# Designing a minibinder for a DUF6950 domain-containing protein

The target is a DUF6950 domain-containing protein from Paracoccaceae, and the sequence used here may be just one of its domains. The binding site spans a helix near the N-terminus and the strands and loops near the C-terminus.

Target sequence: MIRKTPGWQARLAACLSASARADFGFGQLDCALHGASALAAMTGVDLAAPYRGRYRTLRGGLRHLRRDGYADHIALAAAHLRRREPGEAPQPGDLAVVETEEGPALAVVQGASLYLRSPAGLGLLPVSRASIIFEVP

Starting binder, 83 residues: SRLERLRRLLDRLNASDSLPVVVPADLLEAVIDVLLRAAPNVPMQFKPVGRDGDQELVRMRFASREARDEFKRAVEREIRRLQ

The two are predicted to dock like this:
């Protein structure tokens, strides 16, 4: 049911531009909300809507998710998006899980790169860094 | 216009041979669009680096000279496509 809508590429570009200029902050723009915002820009579905602005620490965000039955934001994504099979080629706009020192992050796939938001900024990393790819049809 | 923003971006890339490039934030959508459309394999990082008056500034840090040159060529291709 979650699907890209016409004009999604322009909306994704605008979303990534906003991520590139904004300050990092849990509950505002963090490694989980970056991916959720990209999904919303492409599809109109914001899986993070119940959580935005409702936490200021990593632990606070996890507490909200766990109250709703999700171990973390990756479990939330997995409940709504198909995990691609190993060997299946990533596609533009897919969401990739990348392990970081702050825990798993949701990055956006484009070409051979992942757009990852961390405290250091918005970075482009090799797609090989992905541990899981979620399809965004 | 998108063409005007791309020409401003190219001017910034040409103004210095330094590996990082600082751009005003109003160019970021054009930068990301080039990356998505024409340069999907250019490794780089964006980091906010302050303001010049009312303009927010963002540093584009390319992973290599090759990455910077490929991005510049992609900007040039996009300008030609839109002319």
């Amino acid at each position: 049911m979650i699907r890209k809508t016409p004009g999604w590429q322009a909306r994704l570009a605008a979303c990534l531009s906003a991520s590139a200029r904004a300050d990092f902050g849990f509950g505002q723009l963090d490694c989980a909300l970056h991916g959720a915002s990209a999904l919303a820009a492409m599809t109109g579905v914001d899986l993070a809507a119940p959580y935005r602005g409702r936490y200021r620490t990593l632990r606070g965000g996890l507490r909200h998710l766990r109250r709703d039955g999700y171990a973390d934001h990756i479990a939330l994504a997995a409940a709504h998006l198909r995990r691609r099979e190993p060997g299946e080629a990533p596609q533009p706009g897919d969401l990739a899980v990348v392990e970081t020192e702050e825990g798993p992050a949701l990055a956006v796939v484009q070409g051979a790169s992942l757009y990852l938001r961390s405290p250091a900024g918005l970075g482009l990393l090799p797609v090989s860094r992905a541990s899981i790819i979620f399809e965004v049809p | 216009s998108r063409l005007e923003r791309l020409r401003r971006l190219l001017d910034r890339l040409n103004a210095s041979d330094s590996l990082p490039v600082v751009v005003p934030a109003d160019l970021l959508e054009a930068v990301i669009d080039v990356l998505l459309r024409a340069a999907p394999n250019v490794p780089m990082q964006f980091k906010p680096v302050g303001r010049d008056g009312d303009q927010e500034l963002v540093r584009m840090r390319f992973a290599s000279r090759e990455a910077r040159d490929e991005f510049k060529r992609a900007v040039e291709r996009e300008i030609r496509r839109l002319q």

Every structure here is a computer model, and every binding outcome is a prediction rather than a measurement.

The binder approaches the site with its second helix, its second and third strands, and the loop following that helix. Each variant carries substitutions in the binder and is compared with the parent sequence, meaning the best design so far.

## 1. E29D

Does E29D bind better or worse than the parent sequence? Better, by prediction. In the binder's second helix, Glu29 rests against target Ala14, whereas the shorter Asp29 hydrogen-bonds to target Ser17. The new polar partner may outweigh two hydrogen bonds lost elsewhere, to target Gln110 and Ala112. E29D is carried forward.

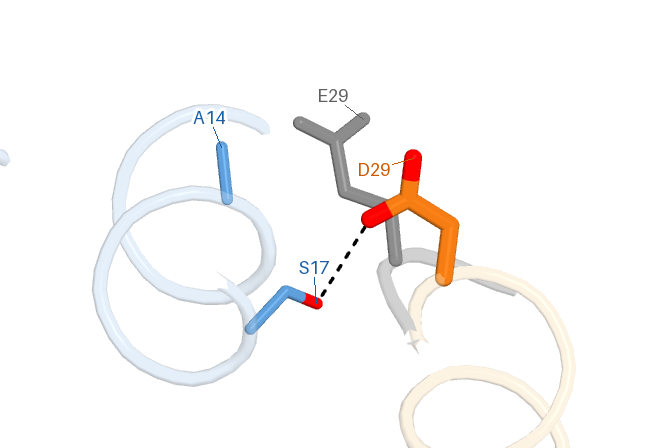
E29D near target Ala14 and Ser17, with the old side chain in gray, the new one in orange and target residues in blue. In every panel, a dashed line is a polar contact in that particular model; the text goes by what most predictions agree on, which may be fewer bonds.

## 2. M44Q

Which way does affinity move with M44Q? Downward, in the model. Met44, on the binder's second strand, forms a backbone hydrogen bond with target Leu124 and packs against it. Glutamine keeps the bond but loses the packing, suggesting that a polar amide suits this greasy spot poorly.

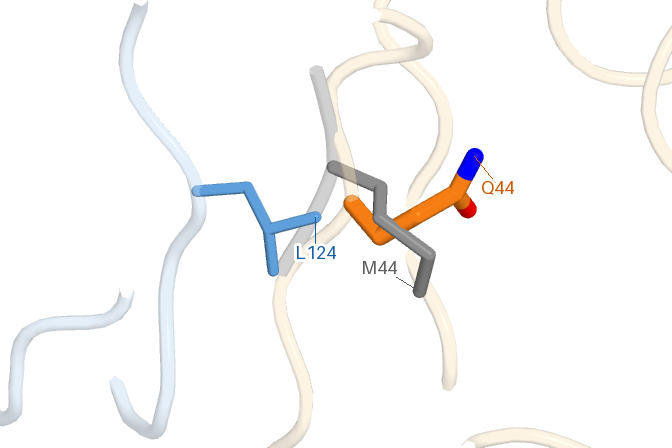
M44Q beside target Leu124.

## 3. L35Y, N41F, V42T and E56Y

What is the verdict on L35Y, N41F, V42T and E56Y together? Very unfavourable: predicted binding falls sharply, and the variant cannot be placed reliably. The substitutions replace helix residue Leu35, which lies against target Leu124, two loop residues with little target contact, and Glu56, the third strand's salt-bridge partner for target Arg21. No one change can be blamed.

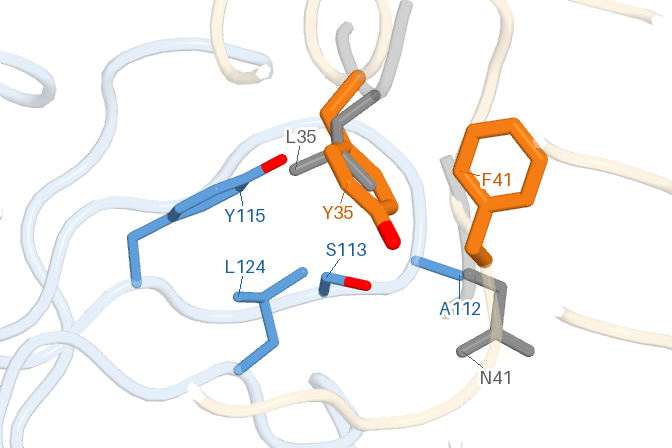
L35Y and N41F with target Ala112, Ser113, Tyr115 and Leu124.

## 4. M44Y

Is M44Y a better or worse binder than the parent sequence? Far worse, the model predicts, and its position on the target is uncertain. Flexible methionine can adapt to target Leu124, while a broad, rigid ring may not fit beside the paired backbones.

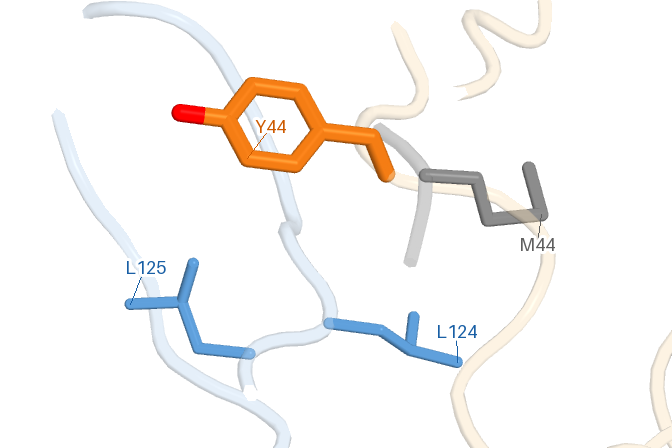
M44Y laid onto the earlier design's pose, near target Leu124 and Leu125.

## 5. L35M, V42N, K47I and P48Y

Where does affinity go with L35M, V42N, K47I and P48Y? Steeply downward, by prediction, with no dependable binding arrangement. In the parent sequence, Leu35 packs against target Leu124 and Pro48 against target Arg21 and Ala22, while Val42 and Lys47 only graze the target. Disturbing either packing site could be costly, but the effects cannot be separated.

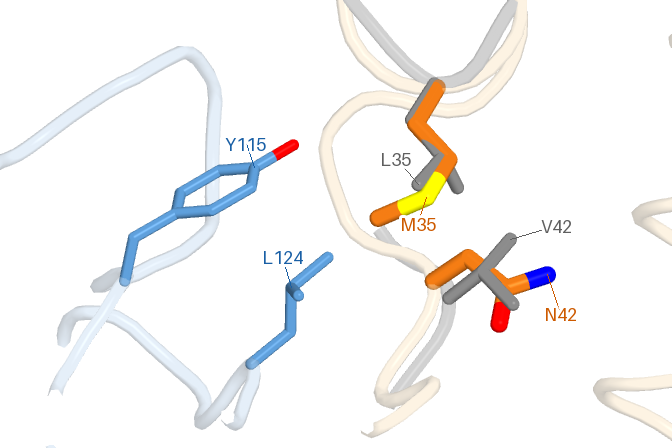
L35M and V42N laid onto the earlier design's pose, near target Tyr115 and Leu124.

## 6. N41H

How should we judge N41H? Unfavourably; modelled binding goes down. Asn41, in the binder's loop, has no stable partner, and histidine merely brushes target Gln110, Gly111 and Ala112. The binder shifts, bringing its Leu36 against target Gln9 and Leu12. However, its Leu35 leaves target Leu124 and its Pro40 loses a hydrogen bond to target Ser113, apparently a poor trade.

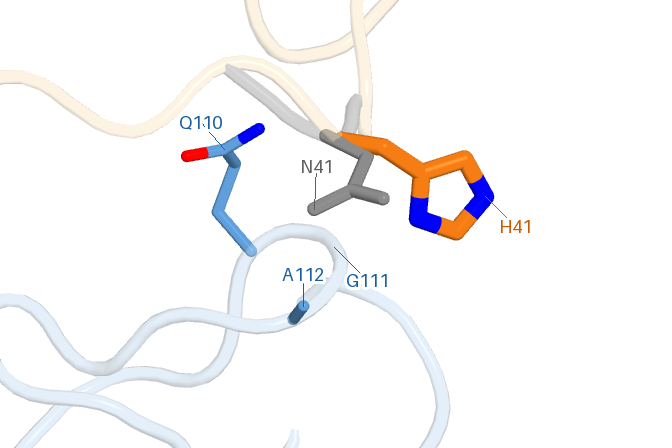
N41H near target Gln110, Gly111 and Ala112, with the old binder laid onto the new pose.

## 7. L35F

Does L35F help or hurt binding? It is predicted to hurt badly, leaving no trustworthy model of the complex. Leucine and phenylalanine are both hydrophobic, so the spot against target Leu124 probably demands a particular shape. Replacing Leu35 is enough alone to cause a large drop, which may help explain variants 3 and 5.

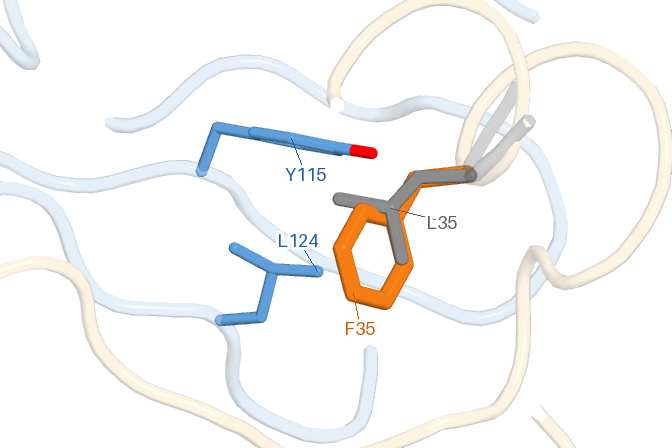
L35F near target Tyr115 and Leu124.

## 8. P43L

Which direction does affinity take with P43L? Upward, according to the model. Pro43, just before the binder's second strand, hardly reaches target Leu124. Leucine extends across target Leu124, Leu125 and Pro126, plausibly burying more hydrophobic surface. P43L joins the parent sequence.

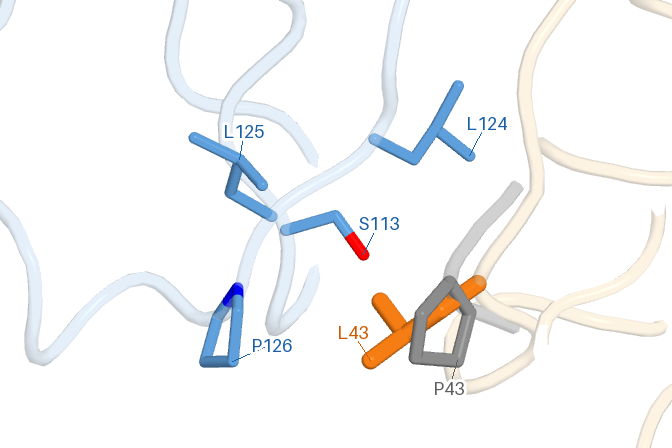
P43L with target Ser113, Leu124, Leu125 and Pro126.

## 9. L28M, D29E, L35E and Q45I

What verdict do L28M, D29E, L35E and Q45I earn? A very unfavourable one: computed binding plunges, and no convincing complex emerges. All four replace contact residues. The binder's Leu28 meets target Ala20 and Arg21, Asp29 bonds to target Ser17, and Gln45 lies against target Ala120 and Gly123. Putting a charge at position 35, beside target Leu124, is a likely culprit, though it is not tested alone.

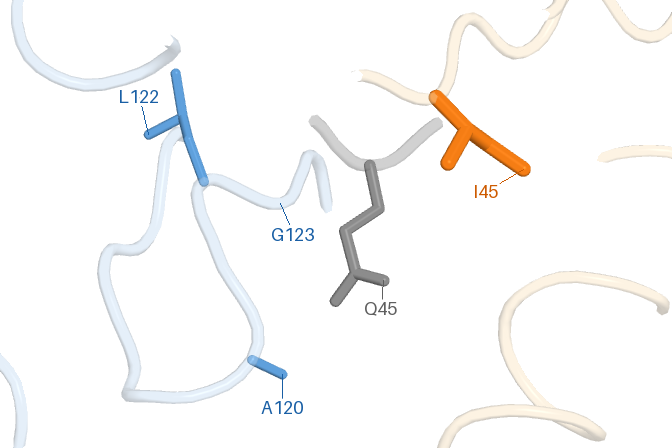
Q45I laid onto the earlier design's pose, near target Ala120, Leu122 and Gly123.

## 10. L28F

Does L28F bind better or worse than the parent sequence? Much worse, by prediction. This helix position still packs against target Ala20 and Arg21, and the ring adds target Ser17. Yet target Arg21 loses its salt bridge to binder Glu56 and its contact with binder Ala25. The extra bulk seems to disrupt the neighbouring interactions.

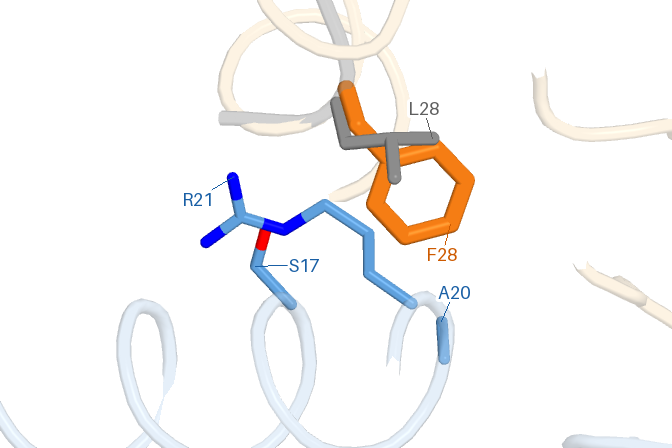
L28F against target Ser17, Ala20 and Arg21.

## 11. L36F

Which way does L36F move affinity? Strongly upward, in the model. Leu36, late in the binder's second helix, touches target Ala13 and Gln110. Phenylalanine keeps both and also reaches target Leu12, Leu16 and Tyr115, apparently filling a largely hydrophobic pocket. Binder Pro40 also gains a backbone hydrogen bond with target Ala112. L36F is kept.

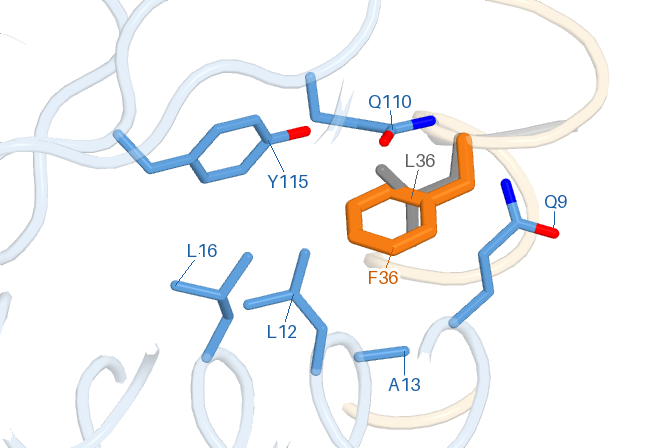
L36F among target Gln9, Leu12, Ala13, Leu16, Gln110 and Tyr115.

## 12. Q45K

What is the verdict on Q45K? Neutral; predicted binding is flat. Gln45, on the binder's second strand, rests on target Ala120 and Gly123, while lysine only skims target Leu122 and Gly123. Glutamine's packing appears to contribute little, and the parent sequence is unchanged.

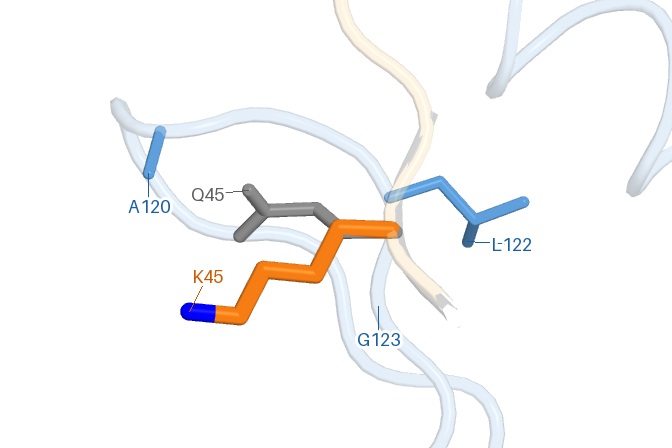
Q45K near target Ala120, Leu122 and Gly123.

## 13. F36S

Is binding better or worse with F36S? Worse, the model says. Small, polar serine retains only target Gln110 among the ring's partners, and binder Pro40 loses its bond to target Ala112. Binder Ile32 now meets target Leu16, but that seems insufficient to make up for the vacated pocket.

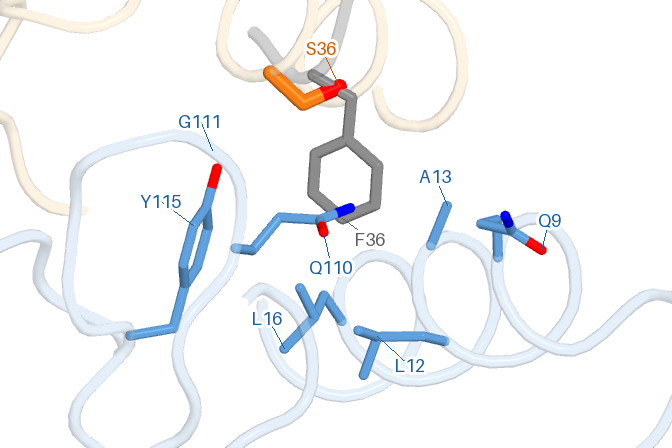
F36S among target Leu12, Ala13, Leu16, Gln110 and Tyr115.

## 14. E56K

Where does affinity go with E56K? Essentially nowhere, by prediction. Reversing the charge removes the salt bridge to target Arg21, but lysine hydrogen-bonds to that residue's backbone. The backbones of binder Ala25 and Asp29 also gain bonds to target Arg21 and Ser17, respectively, which may compensate. The variant is not adopted.

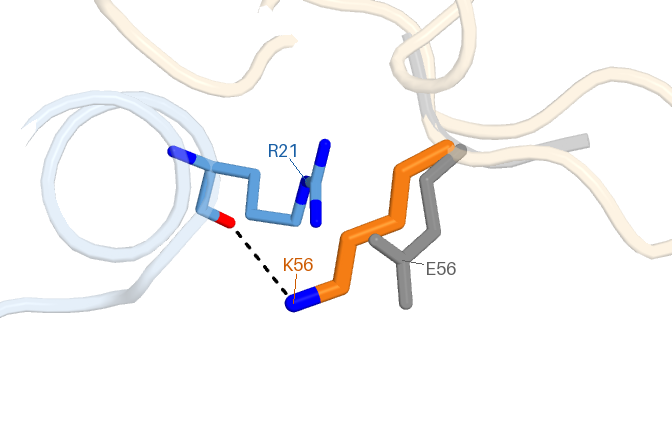
E56K beside target Arg21.

## 15. S18G, L28I, N41A and E56K

How do S18G, L28I, N41A and E56K fare together? Favourably; computed binding rises. Ile28 packs against target Ser17 and Arg21, giving up leucine's contact with target Ala20. Lys56 again bonds to the backbone of target Arg21, whose salt bridge now comes from binder Asp29. In the binder's loops, Gly18 makes no lasting contact and Ala41 grazes target Ala112 and Ser113. Binder Met44 stops packing on target Leu124.

The rearrangement around target Arg21 may explain the gain, but E56K alone is neutral and no other substitution is isolated. All four are carried forward.

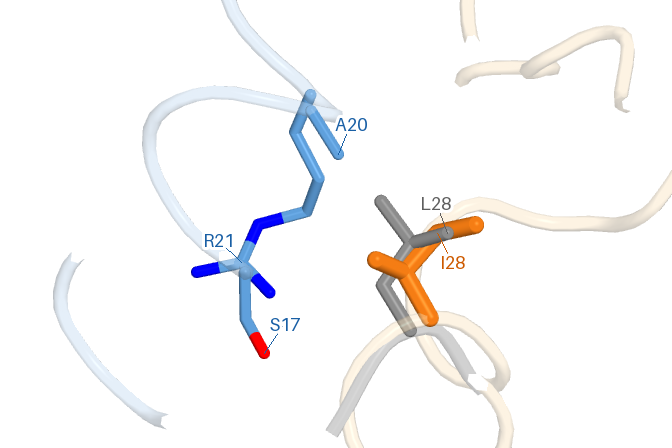
L28I with target Ser17, Ala20 and Arg21.

## 16. M44L

Does M44L bind better or worse than the parent sequence? Neither; the prediction is about the same. Leucine preserves the backbone hydrogen bond with target Leu124 and restores packing against it. That added contact brings no clear benefit, so Met44 stays.

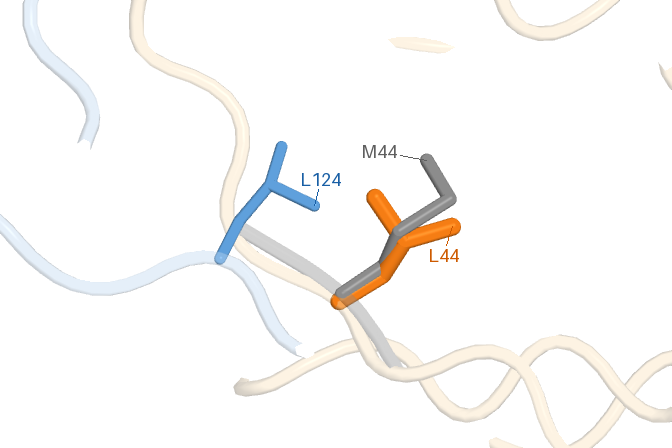
M44L beside target Leu124.

## 17. M44Q

Which way does M44Q move affinity in the current parent sequence? Downward again, in the model. The backbone bond with target Leu124 survives, and methionine has no packing here to lose. Despite new contacts elsewhere, binder Leu35 leaves target Leu124, Phe36 leaves target Tyr115, and Pro40 loses its bond to target Ala112. A polar side chain may unsettle this hydrophobic neighbourhood, and the variant is set aside.

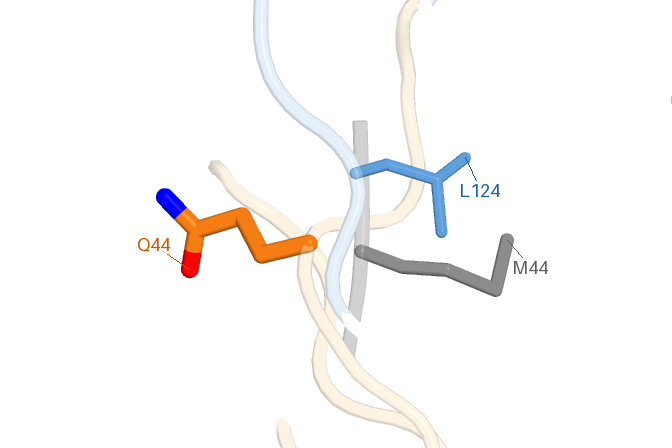
M44Q next to target Leu124.

## What this target wants

The best design is variant 15, which carries S18G, L28I, E29D, L36F, N41A, P43L and E56K. It is predicted to bind far better than the starting binder, and its interface is modelled with confidence.

Final binder: SRLERLRRLLDRLNASDGLPVVVPADLIDAVIDVLFRAAPAVLMQFKPVGRDGDQKLVRMRFASREARDEFKRAVEREIRRLQ

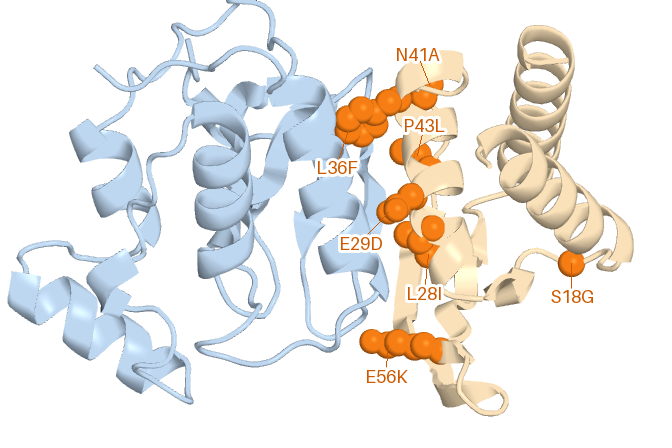
The final complex, with the target in pale blue, the binder in pale orange and the side chains that differ from the start as orange spheres.

The predictions favor hydrophobic side chains fitted to each site. On the binder, that means phenylalanine at 36 for the pocket lined by target Leu12, Leu16 and Tyr115, leucine at 35 against target Leu124, and leucine at 43 across target Leu124 to Pro126. Binder Ile32 and Phe46 pack against the target helix, though neither is varied here.

Binder positions 44 and 46 pair their backbones with target Leu124 and Leu122, and the models prefer methionine or leucine at 44. Near target Ser17 and Arg21, they favor aspartate at binder position 29 and leucine or isoleucine at 28. Positions 45 and 56 tolerate lysine.

The predictions argue against aromatic rings at binder positions 28, 35 and 44, glutamine at 44, serine at 36 and histidine at 41. Of the positions tested alone, only 36 rewards a ring, probably because the target has room for one there.